# Side-chain swaps in a nanobody against a Vulcanisaeta VapC toxin

The surface covered by the binder lay mostly on helices of the target, a type II toxin-antitoxin system VapC family toxin from Vulcanisaeta. It combined aliphatic side chains with exposed backbone and several charged residues. The binder was a nanobody (VHH) of 113 residues. All structures and effects on binding described here came from computation, and none was measured.

Target sequence: MRGKYLFDASALLLLLQRGDIITRTAVIKDIYILHLTIYEIGNVLWKEAHVLKRIRDPHRTAEIVQEILKQINMLADPPLAEVLRLSLSKGLTFYDASYVYAAESMGMTLVTEDKQILKSTSSAISFKEFVDAVARDNSRH

Starting nanobody: QVQLQESGGGLVQPGGSLRLSCAASGTKIEDSFIGWYRQAPGKERELVASILSRLLIFYAESVEGRFTISRDNVKNTLYLQMNSLKPEDTAMYYCRDFFSGSWGQGTQVTVSS

Folding the sequences together gives this model.
């Protein structure tokens, strides 16, 4: 388990559902997010609470999520100009290009549920593939 | 110290239903990250369902649509409603608090044809 993994918001939401993984310090130390990811998670919670009315206690939910996120490594923001260049050359949104650029520049595997990124980026994997990789590393240990 | 106690297991026919309970002490269930595991004979424990919030609920593929995880904050209790039970659901069922790492002692569910 030597790889480092950059999670976008789609993958992070799935990770937050896996207490058996997210509480393993040996796994979490290799997981990274962007500052953008925090805002994306915040917007998902806002939508679920305000628009869809699916969260009974949004403030408490956000507090718990924030405590978990404190355990995850944060990358510095990728440079605007380079992200924009990648976005235009690859036909990605600026947000998707931020993740792709950060992962490539830091030699990380991008974990995402975005099907377009999974098809077009050889270093990207799904959350299921990440879980399978973690399971293989921890067997017999 | 967090302590967890499961109950509600038993013998049931295929297609039947059971409701498992996990009473918690030493933590507030509403603030916990908690879930249900099961272990069939000769197999490893597997995560069946977990809950962090109403948005952040996980179900294993084998039980999705049949099982529902929930909690009662007044009784400080986690529940697993199991419907449309199948023989392959036969296992010892455990609750776990992921933050403390604590396990309950388990409750047996047997689905016999």
């Amino acid at each position: 388990m030597r790889g480092k993994y950059l999670f976008d918001a789609s993958a992070l939401l799935l990770l937050l559902q896996r207490g058996d993984i997210i509480t393993r310090t040996a796994v979490i130390k290799d997981i990274y997010i962007l500052h953008l990811t925090i805002y994306e998670i915040g917007n998902v919670l806002w939508k679920e609470a305000h628009v869809l009315k699916r969260i009974r206690d949004p403030h408490r939910t956000a507090e718990i999520v924030q405590e978990i996120l404190k355990q995850i490594n944060m990358l510095a923001d990728p440079p605007l100009a380079e992200v924009l260049r990648l976005s235009l050359s690859k036909g990605l949104t600026f947000y998707d290009a931020s993740y792709v650029y950060a992962a490539e520049s830091m030699g990380m595997t991008l974990v995402t549920e975005d099907k377009q990124i999974l098809k077009s980026t050889s270093s990207a994997i799904s959350f299921k593939e990440f879980v399978d990789a973690v399971a293989r590393d921890n067997s017999r240990h | 110290q967090v302590q967890l106690q499961e109950s509600g297991g038993g013998l049931v026919q295929p297609g039947g239903s059971l409701r498992l309970s996990c009473a918690a002490s030493g933590t507030k269930i509403e603030d916990s990250f908690i879930g249900w595991y099961r272990q069939a004979p000769g197999k490893e424990r597997e995560l069946v369902a977990s809950i962090l919030s109403r948005l952040l609920i996980f179900y294993a593929e084998s039980v999705e649509g049949r099982f529902t995880i929930s909690r009662d904050n007044v009784k400080n209790t986690l529940y697993l409603q199991m419907n449309s039970l199948k023989p392959e659901d036969t296992a010892m069922y455990y609750c776990r608090d992921f933050f403390s790492g604590s396990w309950g002692q388990g409750t047996q569910v047997t689905v016999s044809s």

Residues are numbered sequentially along each chain, without an antibody numbering scheme. In the starting model, all three of the nanobody's binding loops (CDR1, CDR2 and CDR3) met the target, as did its framework residue Leu47. At each step, a script made one or more swaps in the parent sequence, meaning the best design up to that point.

Step 1. Tryptophan went in place of binder Asp31 and tyrosine in place of Ser53, and predicted affinity for the target worsened. In the parent, Asp31 of CDR1 formed a salt bridge with target Arg60, while Ser53 of CDR2 only grazed target Thr61. The variant could not be placed reliably on the target. Losing the charge pair or crowding in two large rings could each have been responsible, and neither swap was kept.

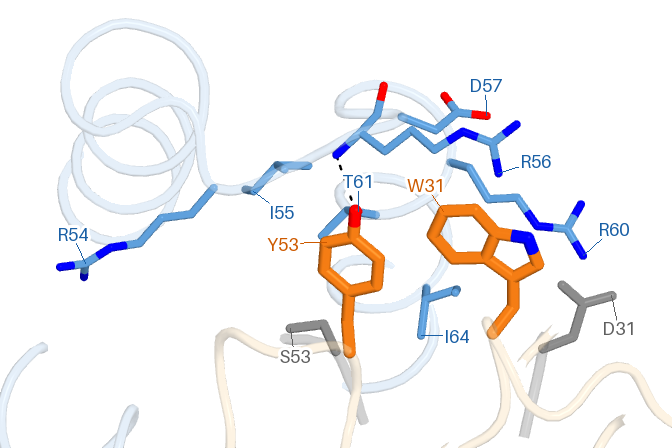
Tryptophan in place of binder Asp31 and tyrosine in place of Ser53, with old side chains in gray, new ones in orange and target residues, including Arg60, Thr61 and Ile64, in blue. In every panel, a dashed line is a polar contact in that particular model; the discussion ignores those that don't recur across predictions.

Step 2. Against the parent sequence, the variant with histidine in place of binder Ser50 lost heavily on predicted affinity. This CDR2 serine had made a hydrogen bond to the backbone of target Gln17. No dependable model of the new complex emerged, but a ring probably could not fit where a small hydroxyl had approached the target's main chain. Serine stayed.

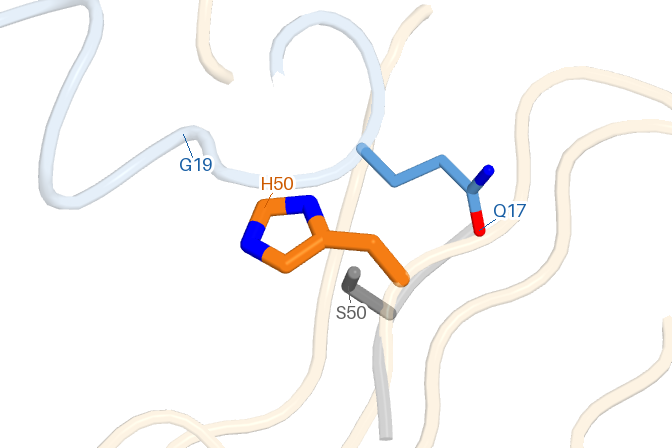
Histidine in place of binder Ser50, beside target Gln17 and Gly19.

Step 3. In the mutant with alanine in place of binder Leu52 and histidine in place of Phe58, computed binding was diminished. Within CDR2, Leu52 had rested against target Ile64, and Phe58 had lain along target Gln17 and Arg18. The mutant's position on the target was uncertain. A shorter chain and a more polar ring both offered less nonpolar surface, which may explain the loss, and the pair was dropped.

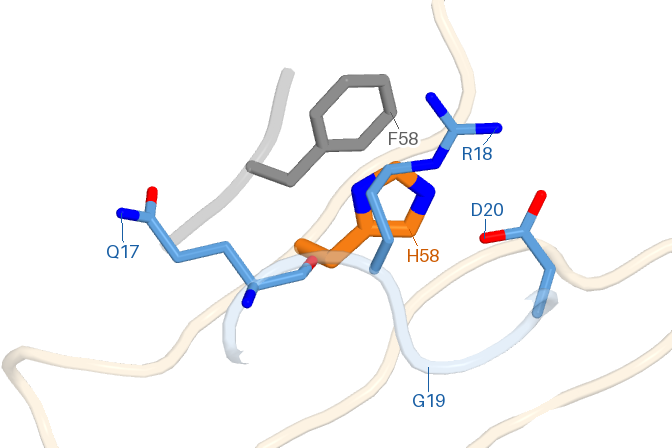
Histidine in place of binder Phe58, with target Gln17, Arg18, Gly19 and Asp20.

Step 4. With proline in place of binder Phe33, arginine in place of Ser53 and leucine in place of Arg96, the nanobody appeared in the prediction to bind far less strongly than the parent sequence. Phe33 of CDR1 had covered target Gln17, Gly19 and Ile68, whereas Ser53 and the CDR3 residue Arg96 had only brushed target Thr61 and Asp20, respectively. The new contacts could not be established. Proline was a plausible culprit because it removed an aromatic face and constrained the backbone, but its effect was not isolated. The parent was retained.

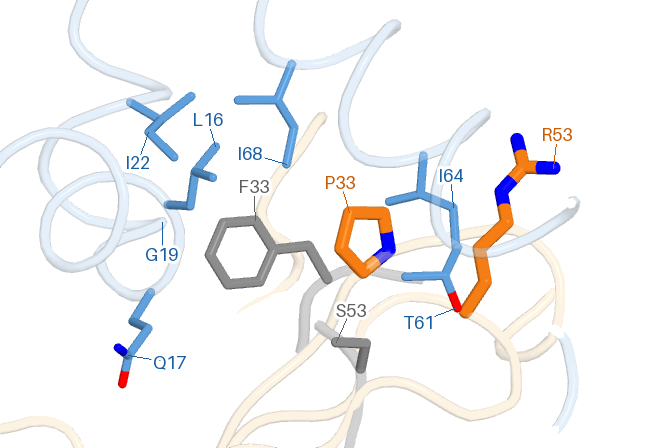
Proline in place of binder Phe33 and arginine in place of Ser53, near target Gln17, Gly19, Thr61 and Ile68.

Step 5. After glutamate went in place of binder Leu56, the nanobody was predicted to hold the target far more loosely than the parent sequence did. This CDR2 leucine had sat against target Leu16 and Gln17. The variant gave no trustworthy pose and was discarded. Burying a carboxylate beside a leucine costs it water without supplying a counter-charge, a likely reason for the result.

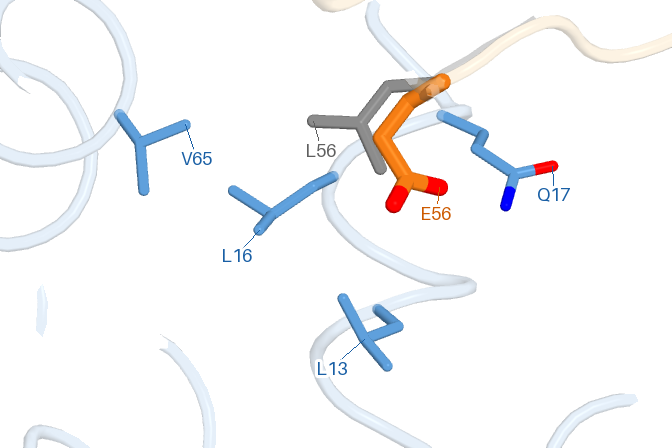
Glutamate in place of binder Leu56, overlaid on the parent's pose with target Leu13, Leu16, Gln17 and Val65.

Step 6. The next swap put tyrosine in place of binder Leu55, and modelled affinity worsened sharply. The leucine, also in CDR2, had leaned on target Glu48. The variant's binding geometry remained unresolved, although the long, rigid phenol may have been too large for the space. The swap was not carried forward.

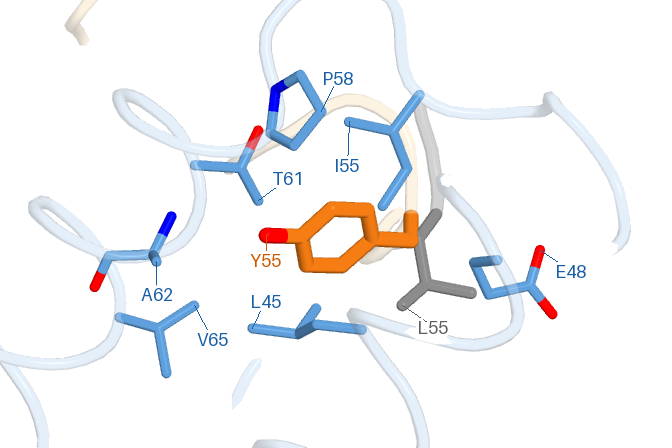
Tyrosine in place of binder Leu55, superimposed on the parent's pose near target Leu45, Glu48, Ile55 and Val65.

Step 7. Compared with the parent sequence, the variant with aspartate in place of binder Arg96 lost by a wide margin on computed affinity. Arg96 had made only marginal contact with target Asp20, and the variant had no reliable pose, so direct contacts explained little. Reversing the charge near a target carboxylate may have turned attraction into repulsion, or the arginine may have supported the shape of CDR3. Arginine was kept.

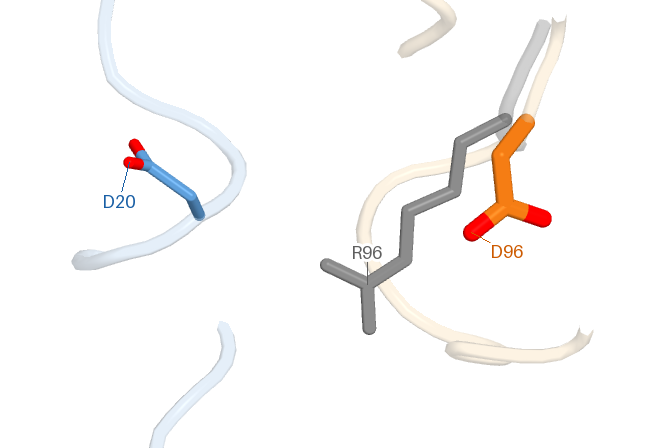
Aspartate in place of binder Arg96, laid onto the parent's pose beside target Asp20.

Step 8. The mutant with tyrosine in place of binder Phe33 showed diminished binding in the prediction. The swap added just a hydroxyl to the ring that had lain over target Gln17, Gly19 and Ile68, yet the complex could not be modelled with confidence. The hydroxyl possibly lacked room or a hydrogen-bond partner. Phenylalanine remained.

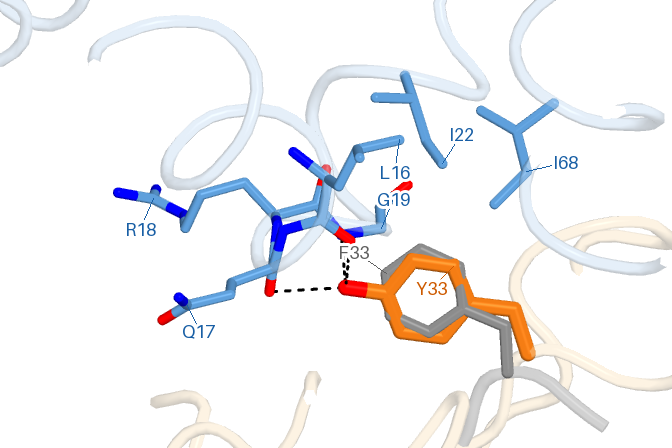
Tyrosine in place of binder Phe33, among target Leu16, Gln17, Gly19, Ile22 and Ile68.

Step 9. The calculations indicated that the variant with isoleucine in place of binder Leu55 bound more strongly than the parent sequence. Isoleucine preserved the contact with target Glu48 and also reached the target's loop residues Arg54 and Ile55. Since leucine and isoleucine are isomers, the gain probably came from shape, with the branch nearer the backbone fitting better against that loop. This variant became the parent sequence.

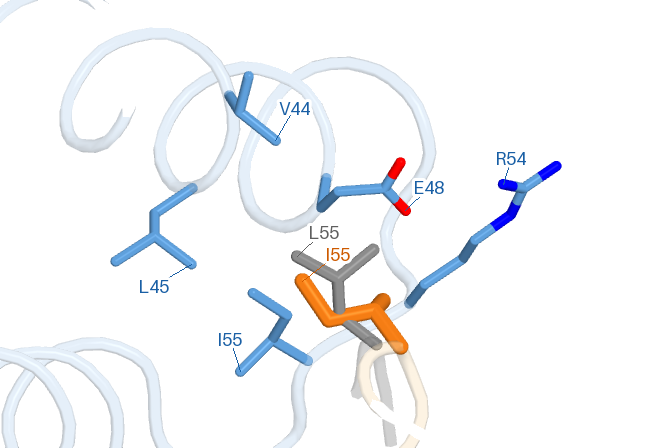
Isoleucine in place of binder Leu55, with target Leu45, Glu48, Arg54 and Ile55.

Step 10. With histidine in place of binder Asp31, tyrosine in place of Arg54 and phenylalanine in place of Leu56, the nanobody was predicted to hold the target far more tightly than the parent sequence did. Binder Arg54 in CDR2 had stood close to target Arg56, another positive charge, whereas Tyr54 lay along target Ile55, Arg56 and Asp57. Binder Phe56 still met target Leu16 and Gln17 and extended to Leu13 and Leu45. His31 gave up the salt bridge to target Arg60 but stayed against that residue and added target Ile64. The unchanged binder Ser53 also gained a hydrogen bond to target Thr61. Relief of repulsion and broader nonpolar packing probably both helped, though no single swap could be credited. All three were carried forward.

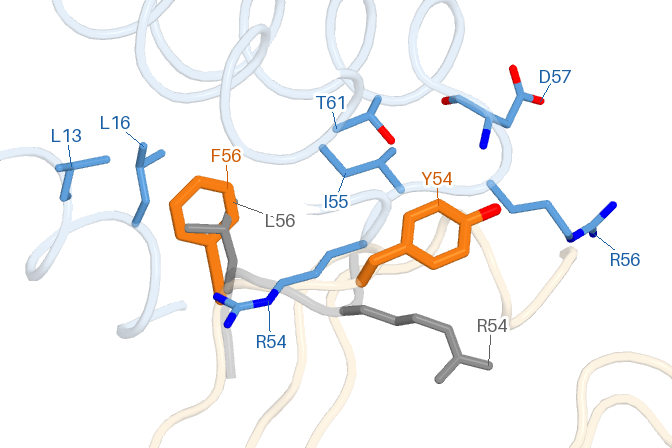
Phenylalanine in place of binder Leu56 and tyrosine in place of Arg54, with target Leu13, Leu16, Ile55, Arg56 and Asp57.

Step 11. Proline was entered in place of binder Phe98, and predicted affinity worsened greatly. This CDR3 ring had rested on target Gly19 and Asp20, where glycine's lack of a side chain leaves the backbone accessible. No convincing pose was found for the variant. Proline probably could not cover that surface and may also have bent the loop, and the swap was dropped.

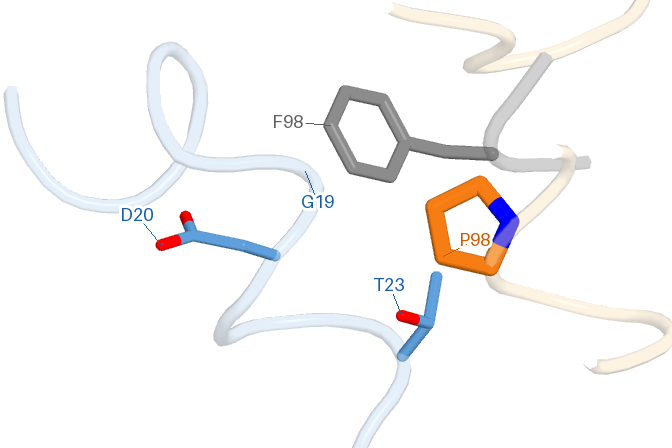
Proline in place of binder Phe98, near target Gly19, Asp20 and Thr23.

Step 12. Against the parent sequence, the variant with asparagine in place of both binder His31 and Ser50, and phenylalanine in place of Leu52, lost on modelled affinity. Asn31 only skimmed target Arg60 and Ile64, where histidine had made firm contact. Asn50 hydrogen-bonded to the backbone of target Gly19 as well as Gln17. Phe52 pressed on target Ile64, Val65 and Ile68, whereas the parent's leucine had scarcely reached target Leu16, Ile64 and Ile68. Elsewhere, binder Phe98 picked up target Thr23, but binder Glu30 lost its salt bridge to target Arg56, Phe33 left target Arg18, and Tyr54 left target Ile55. The local gains may have come at the expense of the wider fit, and the parent stood.

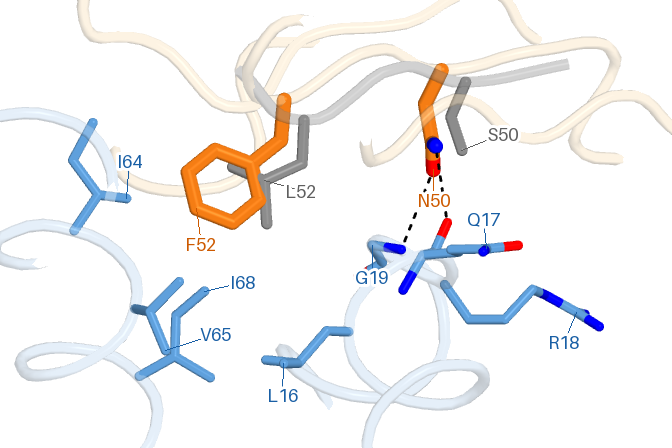
Phenylalanine in place of binder Leu52 and asparagine in place of Ser50, with target Gln17, Gly19, Ile64, Val65 and Ile68.

Step 13. In the mutant with methionine in place of binder Leu52 and leucine in place of Ser53, computed binding was enhanced. Met52 settled against target Leu16 and Ile68, which leucine had touched only lightly. Leu53 exchanged serine's hydrogen bond to target Thr61 for packing against Thr61 and Ile64. Binder His31 gained a hydrogen bond to target Asp57, while Phe56 lost contact with target Leu13 and Leu45. Flexible aliphatic chains seemed to suit this largely nonpolar patch, although their separate contributions were unknown. Both entered the parent sequence.

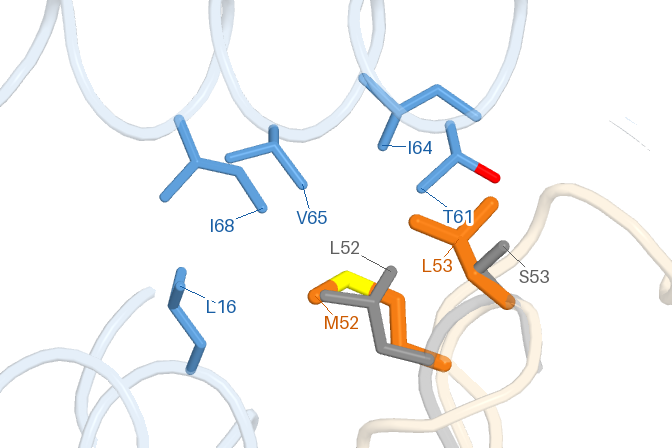
Methionine in place of binder Leu52 and leucine in place of Ser53, beside target Leu16, Thr61, Ile64 and Ile68.

Step 14. The variant with leucine in place of binder Glu30, glycine in place of Leu53 and leucine in place of Phe99 was expected to bind far less strongly than the parent sequence. Glu30 in CDR1 had paired with target Arg56, and Leu30 found no lasting partner. Gly53 lost target Ile64 and hardly reached Thr61, while Leu99 in CDR3 kept target Ile64 but lost Ile68. Binder His31 gained a backbone hydrogen bond to target Arg60 but left Ile64, and Phe33 exchanged target Arg18 for Ile68. Binder Tyr37 met target Asp20, and Tyr54 lost its hydrogen bond to the backbone of target Asp57. The lost charge pair and thinner packing probably outweighed the new contacts, and none of the swaps was kept.

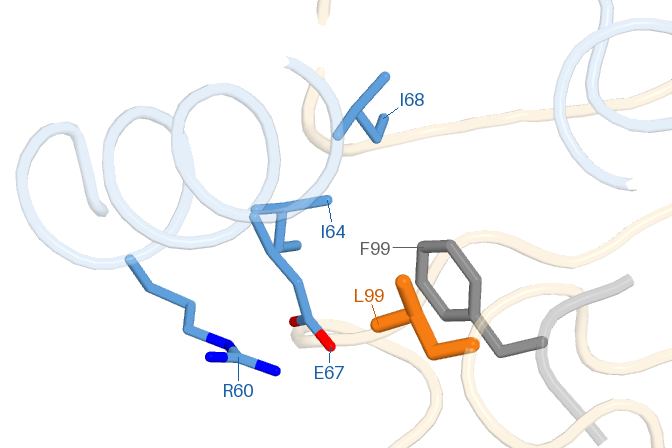
Leucine in place of binder Phe99, with target Arg60, Ile64, Glu67 and Ile68.

Step 15. After arginine went in place of binder Tyr54, valine in place of Ile55 and isoleucine in place of Phe99, the modelled hold on the target was far looser than the parent's. Tyr54 had lined the target loop from Ile55 to Asp57 and hydrogen-bonded to its backbone. Binder Ile55 had met target Glu48 and Ile55, and Phe99 had covered target Ile64 and Ile68. The variant's arrangement was too uncertain to read. Arginine may have restored the repulsion with target Arg56, while the two smaller side chains may have left gaps. The parent was retained.

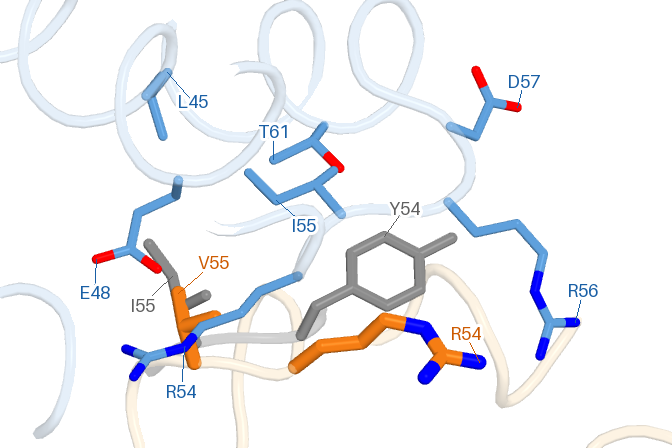
Arginine in place of binder Tyr54 and valine in place of Ile55, near target Glu48, Ile55, Arg56 and Asp57.

The best design overall came from step 13. It carried His31, Met52, Leu53, Tyr54, Ile55 and Phe56, had a confidently modelled interface, and was predicted to bind far better than the starting nanobody.

Final nanobody: QVQLQESGGGLVQPGGSLRLSCAASGTKIEHSFIGWYRQAPGKERELVASIMLYIFIFYAESVEGRFTISRDNVKNTLYLQMNSLKPEDTAMYYCRDFFSGSWGQGTQVTVSS

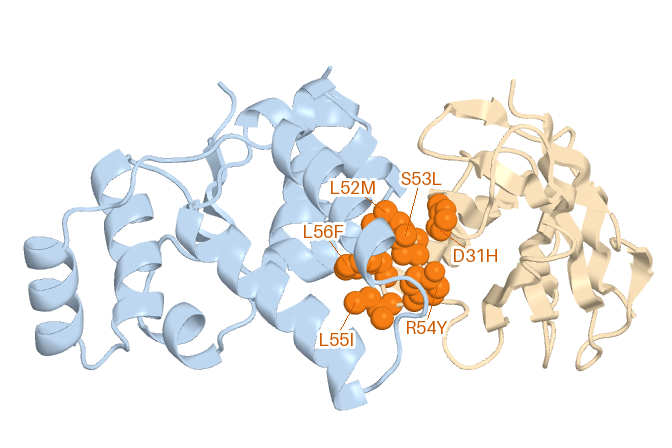
The whole final complex, with the target in pale blue, the binder in pale orange and the side chains that differ from the start as orange spheres.

The predictions favored a largely nonpolar CDR2 fitted to the target's helices and adjoining loop. Binder Met52 and Leu53 supplied aliphatic chains for target Leu16, Thr61, Ile64 and Ile68, and Phe56 supplied a ring for target Leu16, Gln17 and Val65. Toward the target loop, the preferred binder residues were an uncharged aromatic at position 54 and isoleucine at 55. Of these six-position changes across CDR1 and CDR2, only the isoleucine was tested alone.

Around that core, the favored binder kept phenylalanines at positions 33, 58 and 98 over the target stretch from Leu16 to Ile22, Leu47 on target Asp20, and Phe99 on target Ile64 and Ile68. Its polar anchors included Glu30 to target Arg56, His31 to target Asp57, and the small Ser50 to the backbone of target Gln17. Single swaps in the binder argued against negative charge at 56 or 96, histidine at 50, tyrosine at 33 or 55, and proline at 98. Combined swaps suggested, less directly, avoiding positive charge at binder position 54 and smaller side chains at 52, 53 and 99.